User: A phenylalanine in a target loop meets several side chains of my starting nanobody. The target is an archaeal PIN domain-containing protein.

Target: METSYKVVLDTNFIMIPFQFGVDIKAELDRILGFRYELCIPESVLKELEGISKEKSKSGRAARASLEMKKDLTVIPGNGNADDALLALASKDTIICTNDKVLKEKIKRKGAPLIYLRQKKYLALD

Starting nanobody: QVQLVESGGGLVQAEGSLRLSCLVSGDISSNYLLGWYRQAPGKQREFVARILSTGSIRYADSVRGRFTISKDNSKKTLYLQMGSLQPEDTAVYYCRLVGRDIYWGQGTQVTVSS

Co-folded model of the target and the binder:
Amino acid sequence: METSYKVVLDTNFIMIPFQFGVDIKAELDRILGFRYELCIPESVLKELEGISKEKSKSGRAARASLEMKKDLTVIPGNGNADDALLALASKDTIICTNDKVLKEKIKRKGAPLIYLRQKKYLALD
Amino acid sequence: QVQLVESGGGLVQAEGSLRLSCLVSGDISSNYLLGWYRQAPGKQREFVARILSTGSIRYADSVRGRFTISKDNSKKTLYLQMGSLQPEDTAVYYCRLVGRDIYWGQGTQVTVSS
Repeated sequence: METSYKVVLDTNFIMIPFQFGVDIKAELDRILGFRYELCIPESVLKELEGISKEKSKSGRAARASLEMKKDLTVIPGNGNADDALLALASKDTIICTNDKVLKEKIKRKGAPLIYLRQKKYLALD
Repeated sequence: QVQLVESGGGLVQAEGSLRLSCLVSGDISSNYLLGWYRQAPGKQREFVARILSTGSIRYADSVRGRFTISKDNSKKTLYLQMGSLQPEDTAVYYCRLVGRDIYWGQGTQVTVSS
């Protein structure tokens, strides 16, 4: 009966809570106002795991983000992270990304997206 | 900039019907979420229904099968057709638009008498 609406995160988006102190779950709840499934493509997960090995601020954020994996649904798929994300954009799926190139590709596809505005709030585009 | 004006509220008997309208004015992006929320006395505002610019629709479980959300792009108007109304549907109904920013209307009162 109930169809699942999917919210799919890119690599940098999942790190936002640890980089900017923005609670993305609370913001998504505020913006959407309905039930949804929080997802990450397998290729994005692999990219995050690669970053987590770095001796950097991004590496620390990635390691912290990986501890939240239990709260995410991993979507199987092939290809690089950007291609996986673009392929998932649809009427019943919304992509969360701040990547300018990916945002433009999603817009050309006619699909909506969610992005971080002013490093403080999520917004729909 | 963006303004939302609700209308169509009023007093209606149980099992009756009512149609709410929300006129959207101002400059909005091509992608957006339009929805209805309600707040009964002493309760938190709750989700009722929403429609995305893509046409995707979702309802709260409490209203599914009784309420219908729709939009008319040429009139820039969001609708909520409410059927089989019950006293527990009594609330102030708010129109909401999500885009770059979030906008709320002032609300319209719906009262369902027994």

How does the interface look?

Model: That phenylalanine is target F34, contacted by binder L33, F47 and R50. Numbering runs sequentially along each chain, not by an antibody scheme. All structures and outcomes here are predictions, not measurements. Each round is compared with the template, the best design so far.

User: What is the expected binding outcome of Y32L?

Model: Probably diminished binding. Binder Y32, in CDR1, only grazes target L124, yet the leucine variant has no reliable pose. The ring may support the loop's shape.

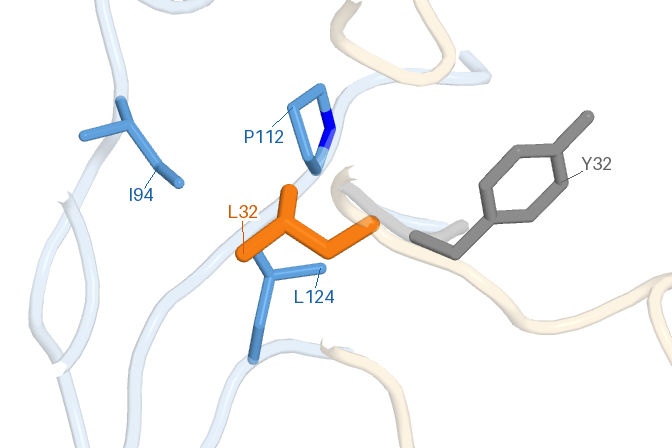
Y32L overlaid on the earlier pose near target I94, P112 and L124, with the old side chain gray, the new orange and target residues blue. The close-ups each come from a single predicted structure, whose polar contacts are dashed; some don't hold up in repeat predictions, and the text doesn't count them.

User: Would L52G strengthen the predicted grip?

Model: No, it weakens it. Binder L52, in CDR2, rests against target Y5. Glycine offers that ring no side chain, which may be why the docking becomes uncertain.

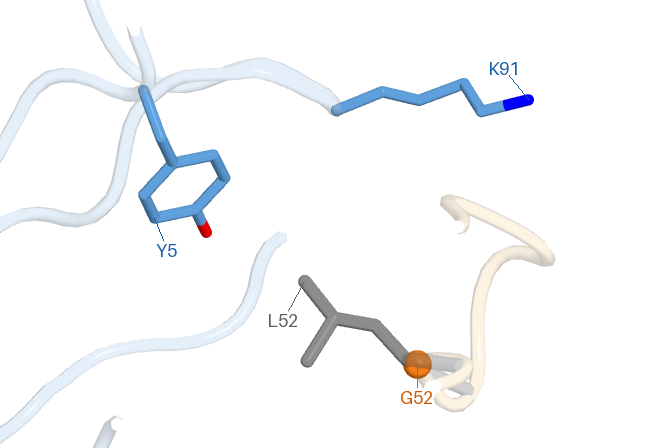
L52G overlaid on the earlier pose near target Y5 and K91.

User: Which direction does modelled binding move with S56K+I102D?

Model: Downward, with no dependable pose. Binder S56 in CDR2 brushes target K91 and D92, while I102 in CDR3 lies against target R30. Either new charge could be responsible.

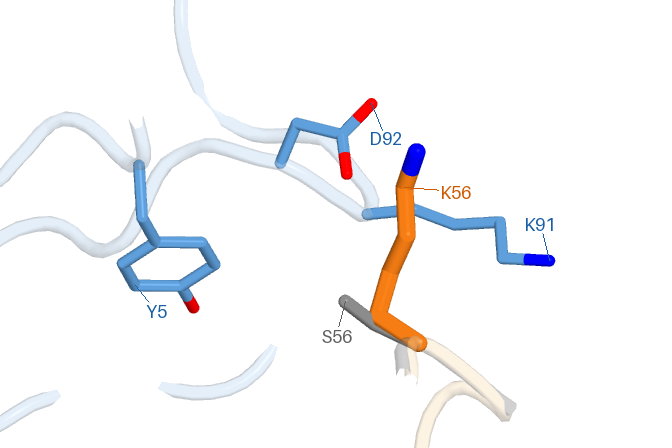
S56K overlaid on the earlier pose near target Y5, K91 and D92.

User: Before I order N31H, is it predicted to hurt binding?

Model: Yes, binding suffers. Binder N31, in CDR1, nestles against target P112 and D125. Histidine leaves the pose unresolved, perhaps because its ring fits poorly there.

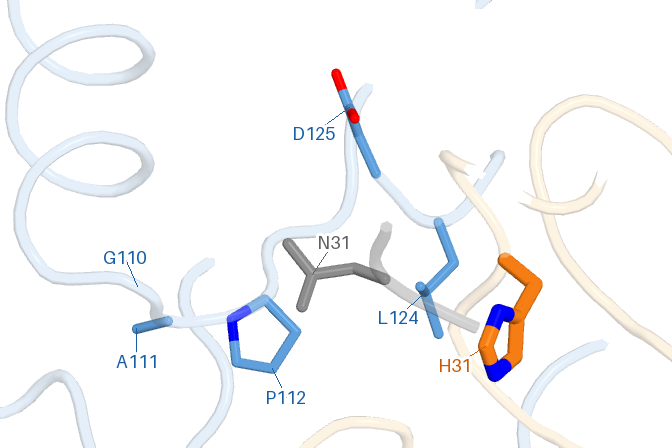
N31H overlaid on the earlier pose near target G110, P112 and D125.

User: Would you expect R58K to help the binder engage?

Model: No, predicted engagement seems unaffected, so the template stays. Just past the CDR2 turn, lysine keeps arginine's salt bridge with target E2 but loses its hydrogen bond to the target T3 backbone. Binder R50 gains contact with target Y5.

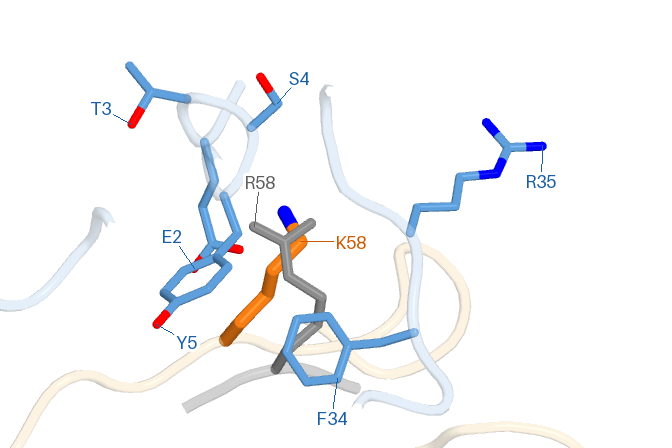
R58K near target E2, T3 and Y5.

User: Does D101I strengthen the predicted hold?

Model: No, it gets weaker. Binder D101, in CDR3, has no lasting target contact, so contacts don't explain why isoleucine unsettles the pose.

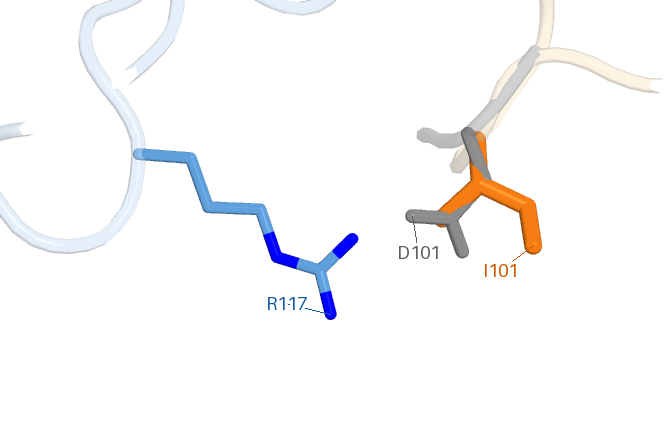
D101I overlaid on the earlier pose near target R117.

User: What is the expected outcome of L52I?

Model: Probably improved binding, and this becomes the template. Isoleucine still leans on target Y5, and binder T54 gains a hydrogen bond to the target K91 backbone. The branching may seat CDR2 better while preserving the hydrophobic contact.

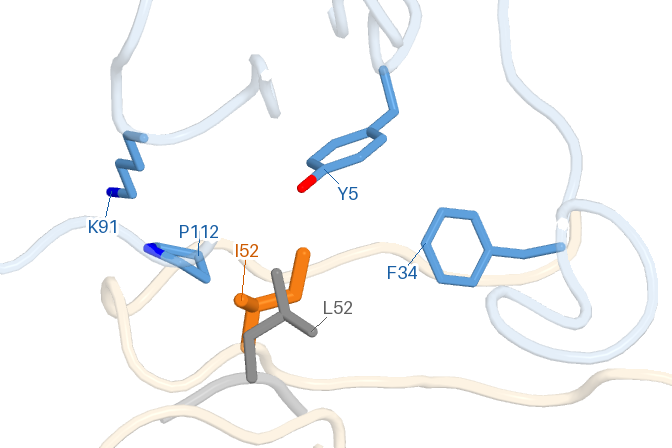
L52I near target Y5, F34 and K91.

User: Would V98T strengthen the modelled grip?

Model: No, it weakens it sharply. In CDR3, valine touches target L124, whereas threonine contacts target I31 and hydrogen-bonds to its backbone. Binder Y37 and R58 gain contacts too, but T54 loses its bond to target K91. The gains may come with a less favorable seating.

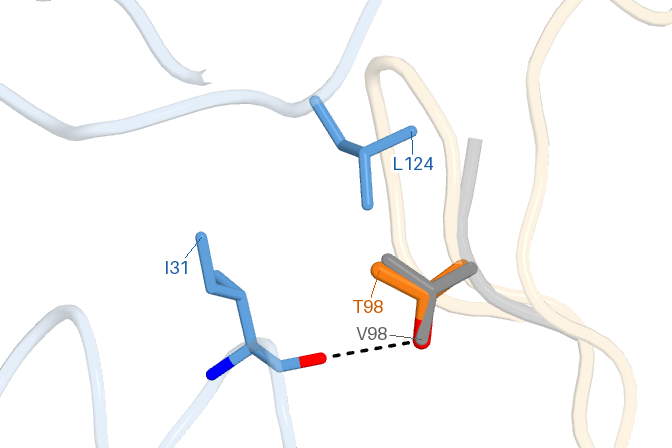
V98T near target I31 and L124.

User: Which way does predicted binding move with N31H on this template?

Model: Steeply downward. Here binder N31 hydrogen-bonds to the target D125 backbone as well as touching that residue and P112. Histidine yields no trustworthy pose, again suggesting a poor fit.

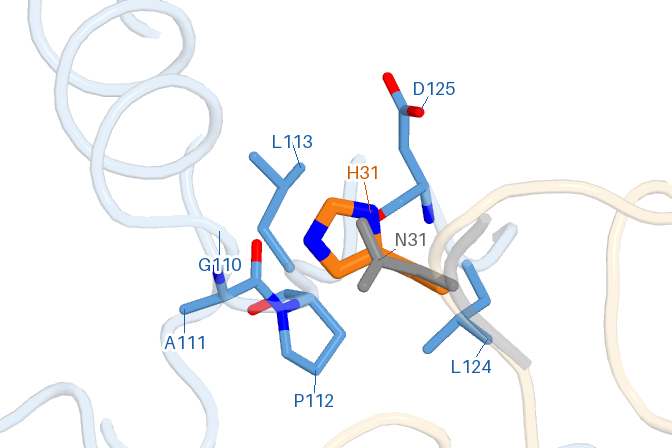
N31H overlaid on the earlier pose near target P112, L124 and D125.

User: Before I order R96P, is it expected to hurt?

Model: Yes, predicted binding suffers badly. Binder R96, at the base of CDR3, hydrogen-bonds to the backbone of target R30, I31 and L32. Proline cannot donate such bonds and restricts the backbone, which may explain the loss of a settled pose.

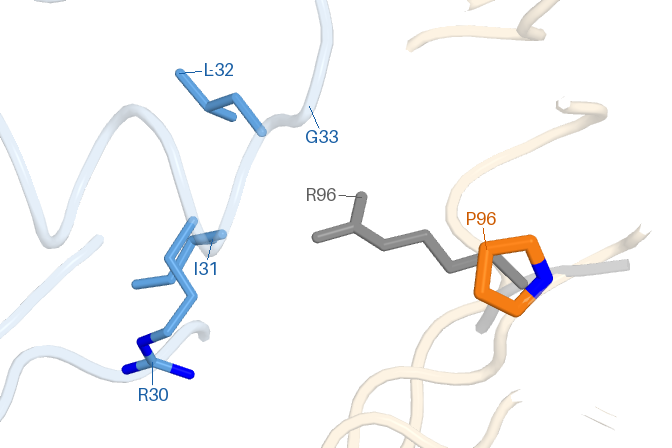
R96P overlaid on the earlier pose near target R30, I31 and L32.

User: Would you expect I52F+V98T to help?

Model: Yes, it should help, and both replacements enter the template. Binder F52 reaches target F34 as well as Y5, while T98 again trades target L124 for I31. Binder T54 loses its backbone bond, and I102 gains contact with target I31. Since V98T alone fares much worse, phenylalanine makes the difference between those variants, plausibly by joining the target's aromatic rings.

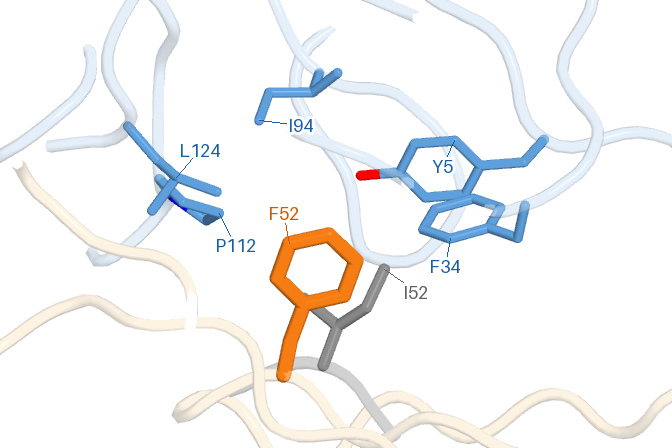
I52F near target Y5, F34 and L124.

User: Does N31H strengthen the predicted hold now?

Model: No, it gets much weaker. Histidine keeps asparagine's contacts with target P112 and D125, adds A111 and hydrogen-bonds to the G110 backbone. Elsewhere, binder R58 loses a salt bridge with target D92. The ring may be accommodated only at a cost to the overall fit.

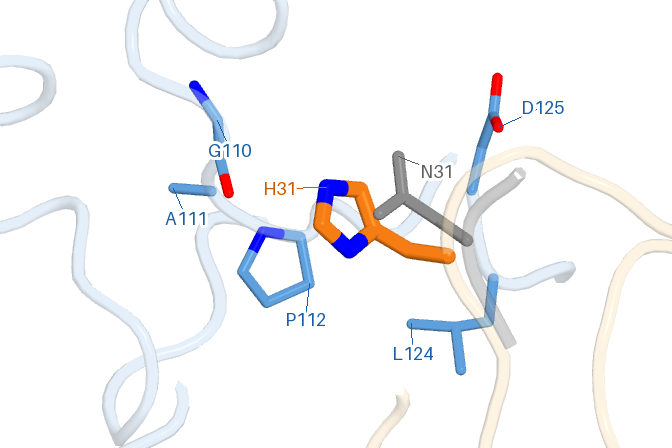
N31H near target G110, A111, P112 and D125.

User: What is the expected outcome of N31L+S56T?

Model: Probably greatly diminished binding, with no credible pose. Leucine puts a nonpolar group by target P112 and D125. Threonine adds a methyl where binder S56 now hydrogen-bonds to the target K91 backbone. Their effects can't be separated.

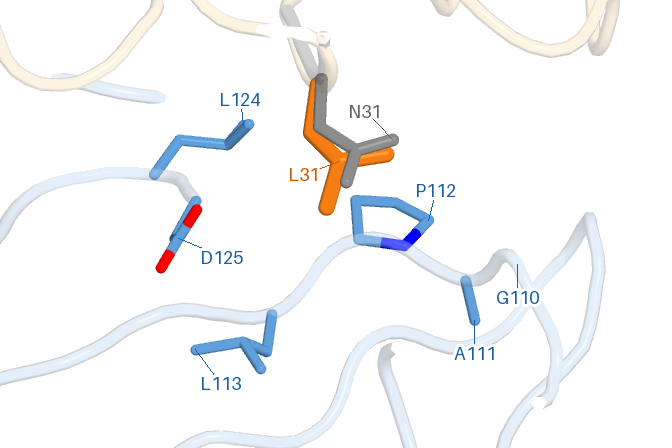
N31L overlaid on the earlier pose near target P112 and D125.

User: Would R58Q+I102V strengthen the predicted grip?

Model: No, it stays roughly where it is, and so does the template. Glutamine gives up arginine's salt bridges with target E2 and D92 and merely skims F34. Valine keeps target I31 but loses R30. Those salt bridges look dispensable, though the replacements could offset each other.

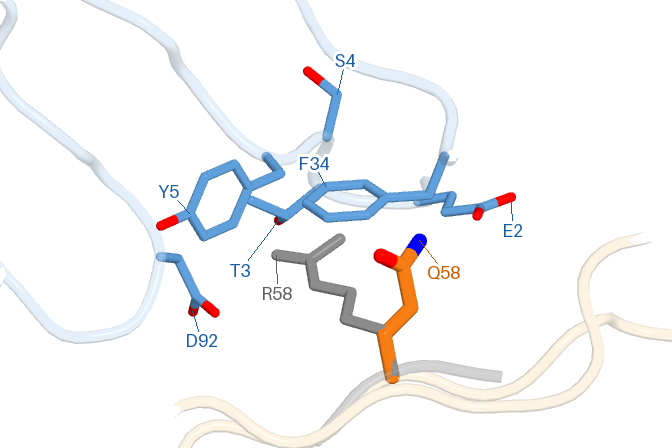
R58Q near target E2, F34 and D92.

User: Which direction does computed binding move with L33I?

Model: Downward. In CDR1, leucine sits against target L32 and F34, while isoleucine keeps F34 but swaps L32 for L124. Binder G99 also loses its backbone hydrogen bond with target L124. Branching closer to the backbone may disturb the fit of neighboring CDR3.

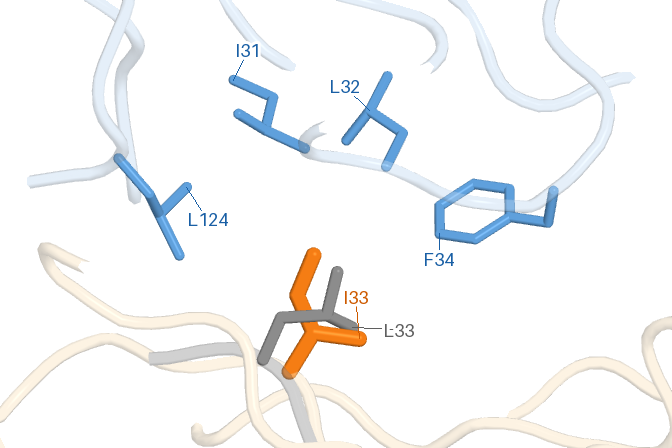
L33I near target L32, F34 and L124.

User: Before I order R58G, is it predicted to hurt binding?

Model: No, it helps greatly and becomes the template. Glycine abandons arginine's contacts with target E2, T3, Y5 and D92. Binder F52 now reaches target L124 and T54 touches target P112, though both also happen with R58Q+I102V, so contacts don't fully explain the gain. Since lysine and glutamine bring no improvement, shedding a long side chain or freeing the backbone may be what matters.

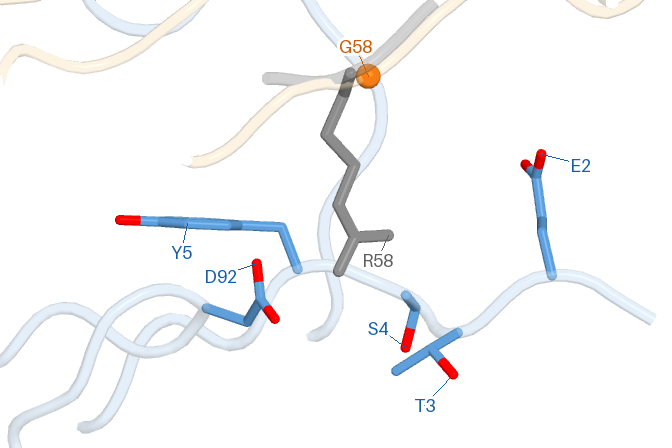
R58G near target E2, Y5 and D92.

User: Would you expect R96I to help?

Model: No, it should severely hinder engagement. Binder R96 here hydrogen-bonds to the backbone of target R30 and L32, and isoleucine gives no convincing pose. Like proline, it lacks a side-chain donor, suggesting those bonds anchor CDR3.

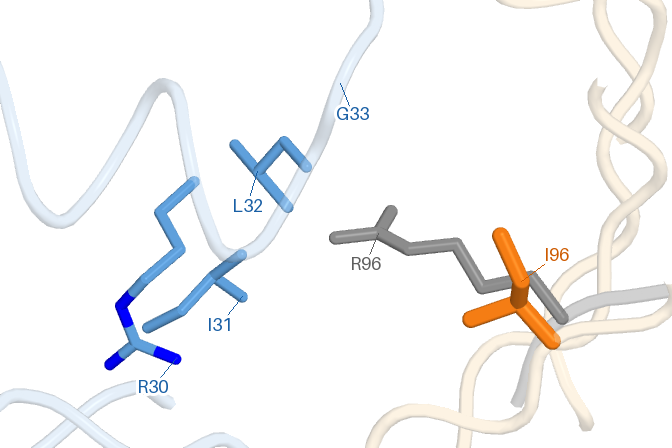
R96I overlaid on the earlier pose near target R30, I31 and L32.

User: Does T54G+S56D strengthen the modelled hold?

Model: No, it gets weaker. In CDR2, glycine loses threonine's contact with target P112. Aspartate still touches target K91 but drops serine's hydrogen bonds to the K91 backbone and to D92, which it may repel. Either replacement could account for the decline.

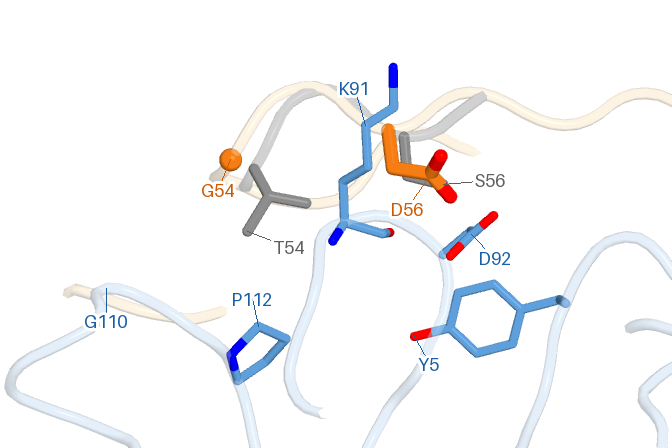
T54G+S56D near target K91, D92 and P112.

User: Which design comes out best, and what does this target want?

Model: The best carries L52F+R58G+V98T. It has a confidently modelled interface and is predicted to bind far better than the start.

Final nanobody: QVQLVESGGGLVQAEGSLRLSCLVSGDISSNYLLGWYRQAPGKQREFVARIFSTGSIGYADSVRGRFTISKDNSKKTLYLQMGSLQPEDTAVYYCRLTGRDIYWGQGTQVTVSS

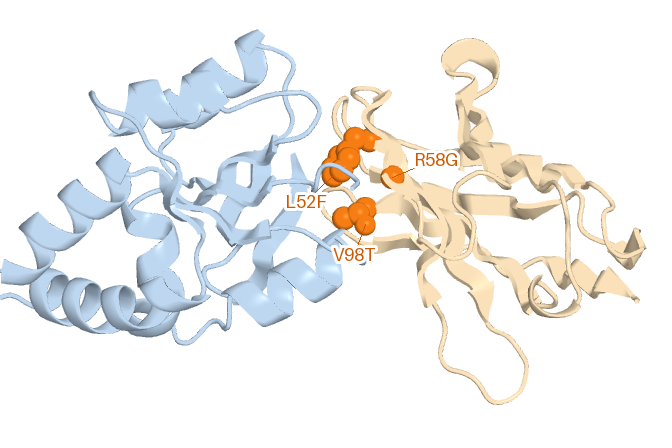
The whole final complex, with the target pale blue, the binder pale orange and side chains that differ from the start as orange spheres.

The predictions favor hydrophobic coverage of target Y5, L32, F34 and L124, with an aromatic ring at binder position 52, leucine at 33 and F47 alongside. They also favor hydrogen bonds to the target backbone, from binder R96 to R30 and L32, and from binder G99 to L124. Binder T98 adds one to target I31, but appears in an improved design only together with F52.

At the edges, they favor asparagine at binder 31 beside target P112 and D125, and glycine at 58 over a long charged side chain. Binder Y32 and D101 are worth keeping, the latter forming a salt bridge with target R117 in the final model. Small polar residues at binder 54 and 56 appear to suit target P112, K91 and D92, though that evidence comes from paired replacements.

The predictions disfavor histidine at binder 31, isoleucine at 33, glycine at 52 and nonpolar replacements at 96. Extra contacts alone are no assurance of better predicted binding.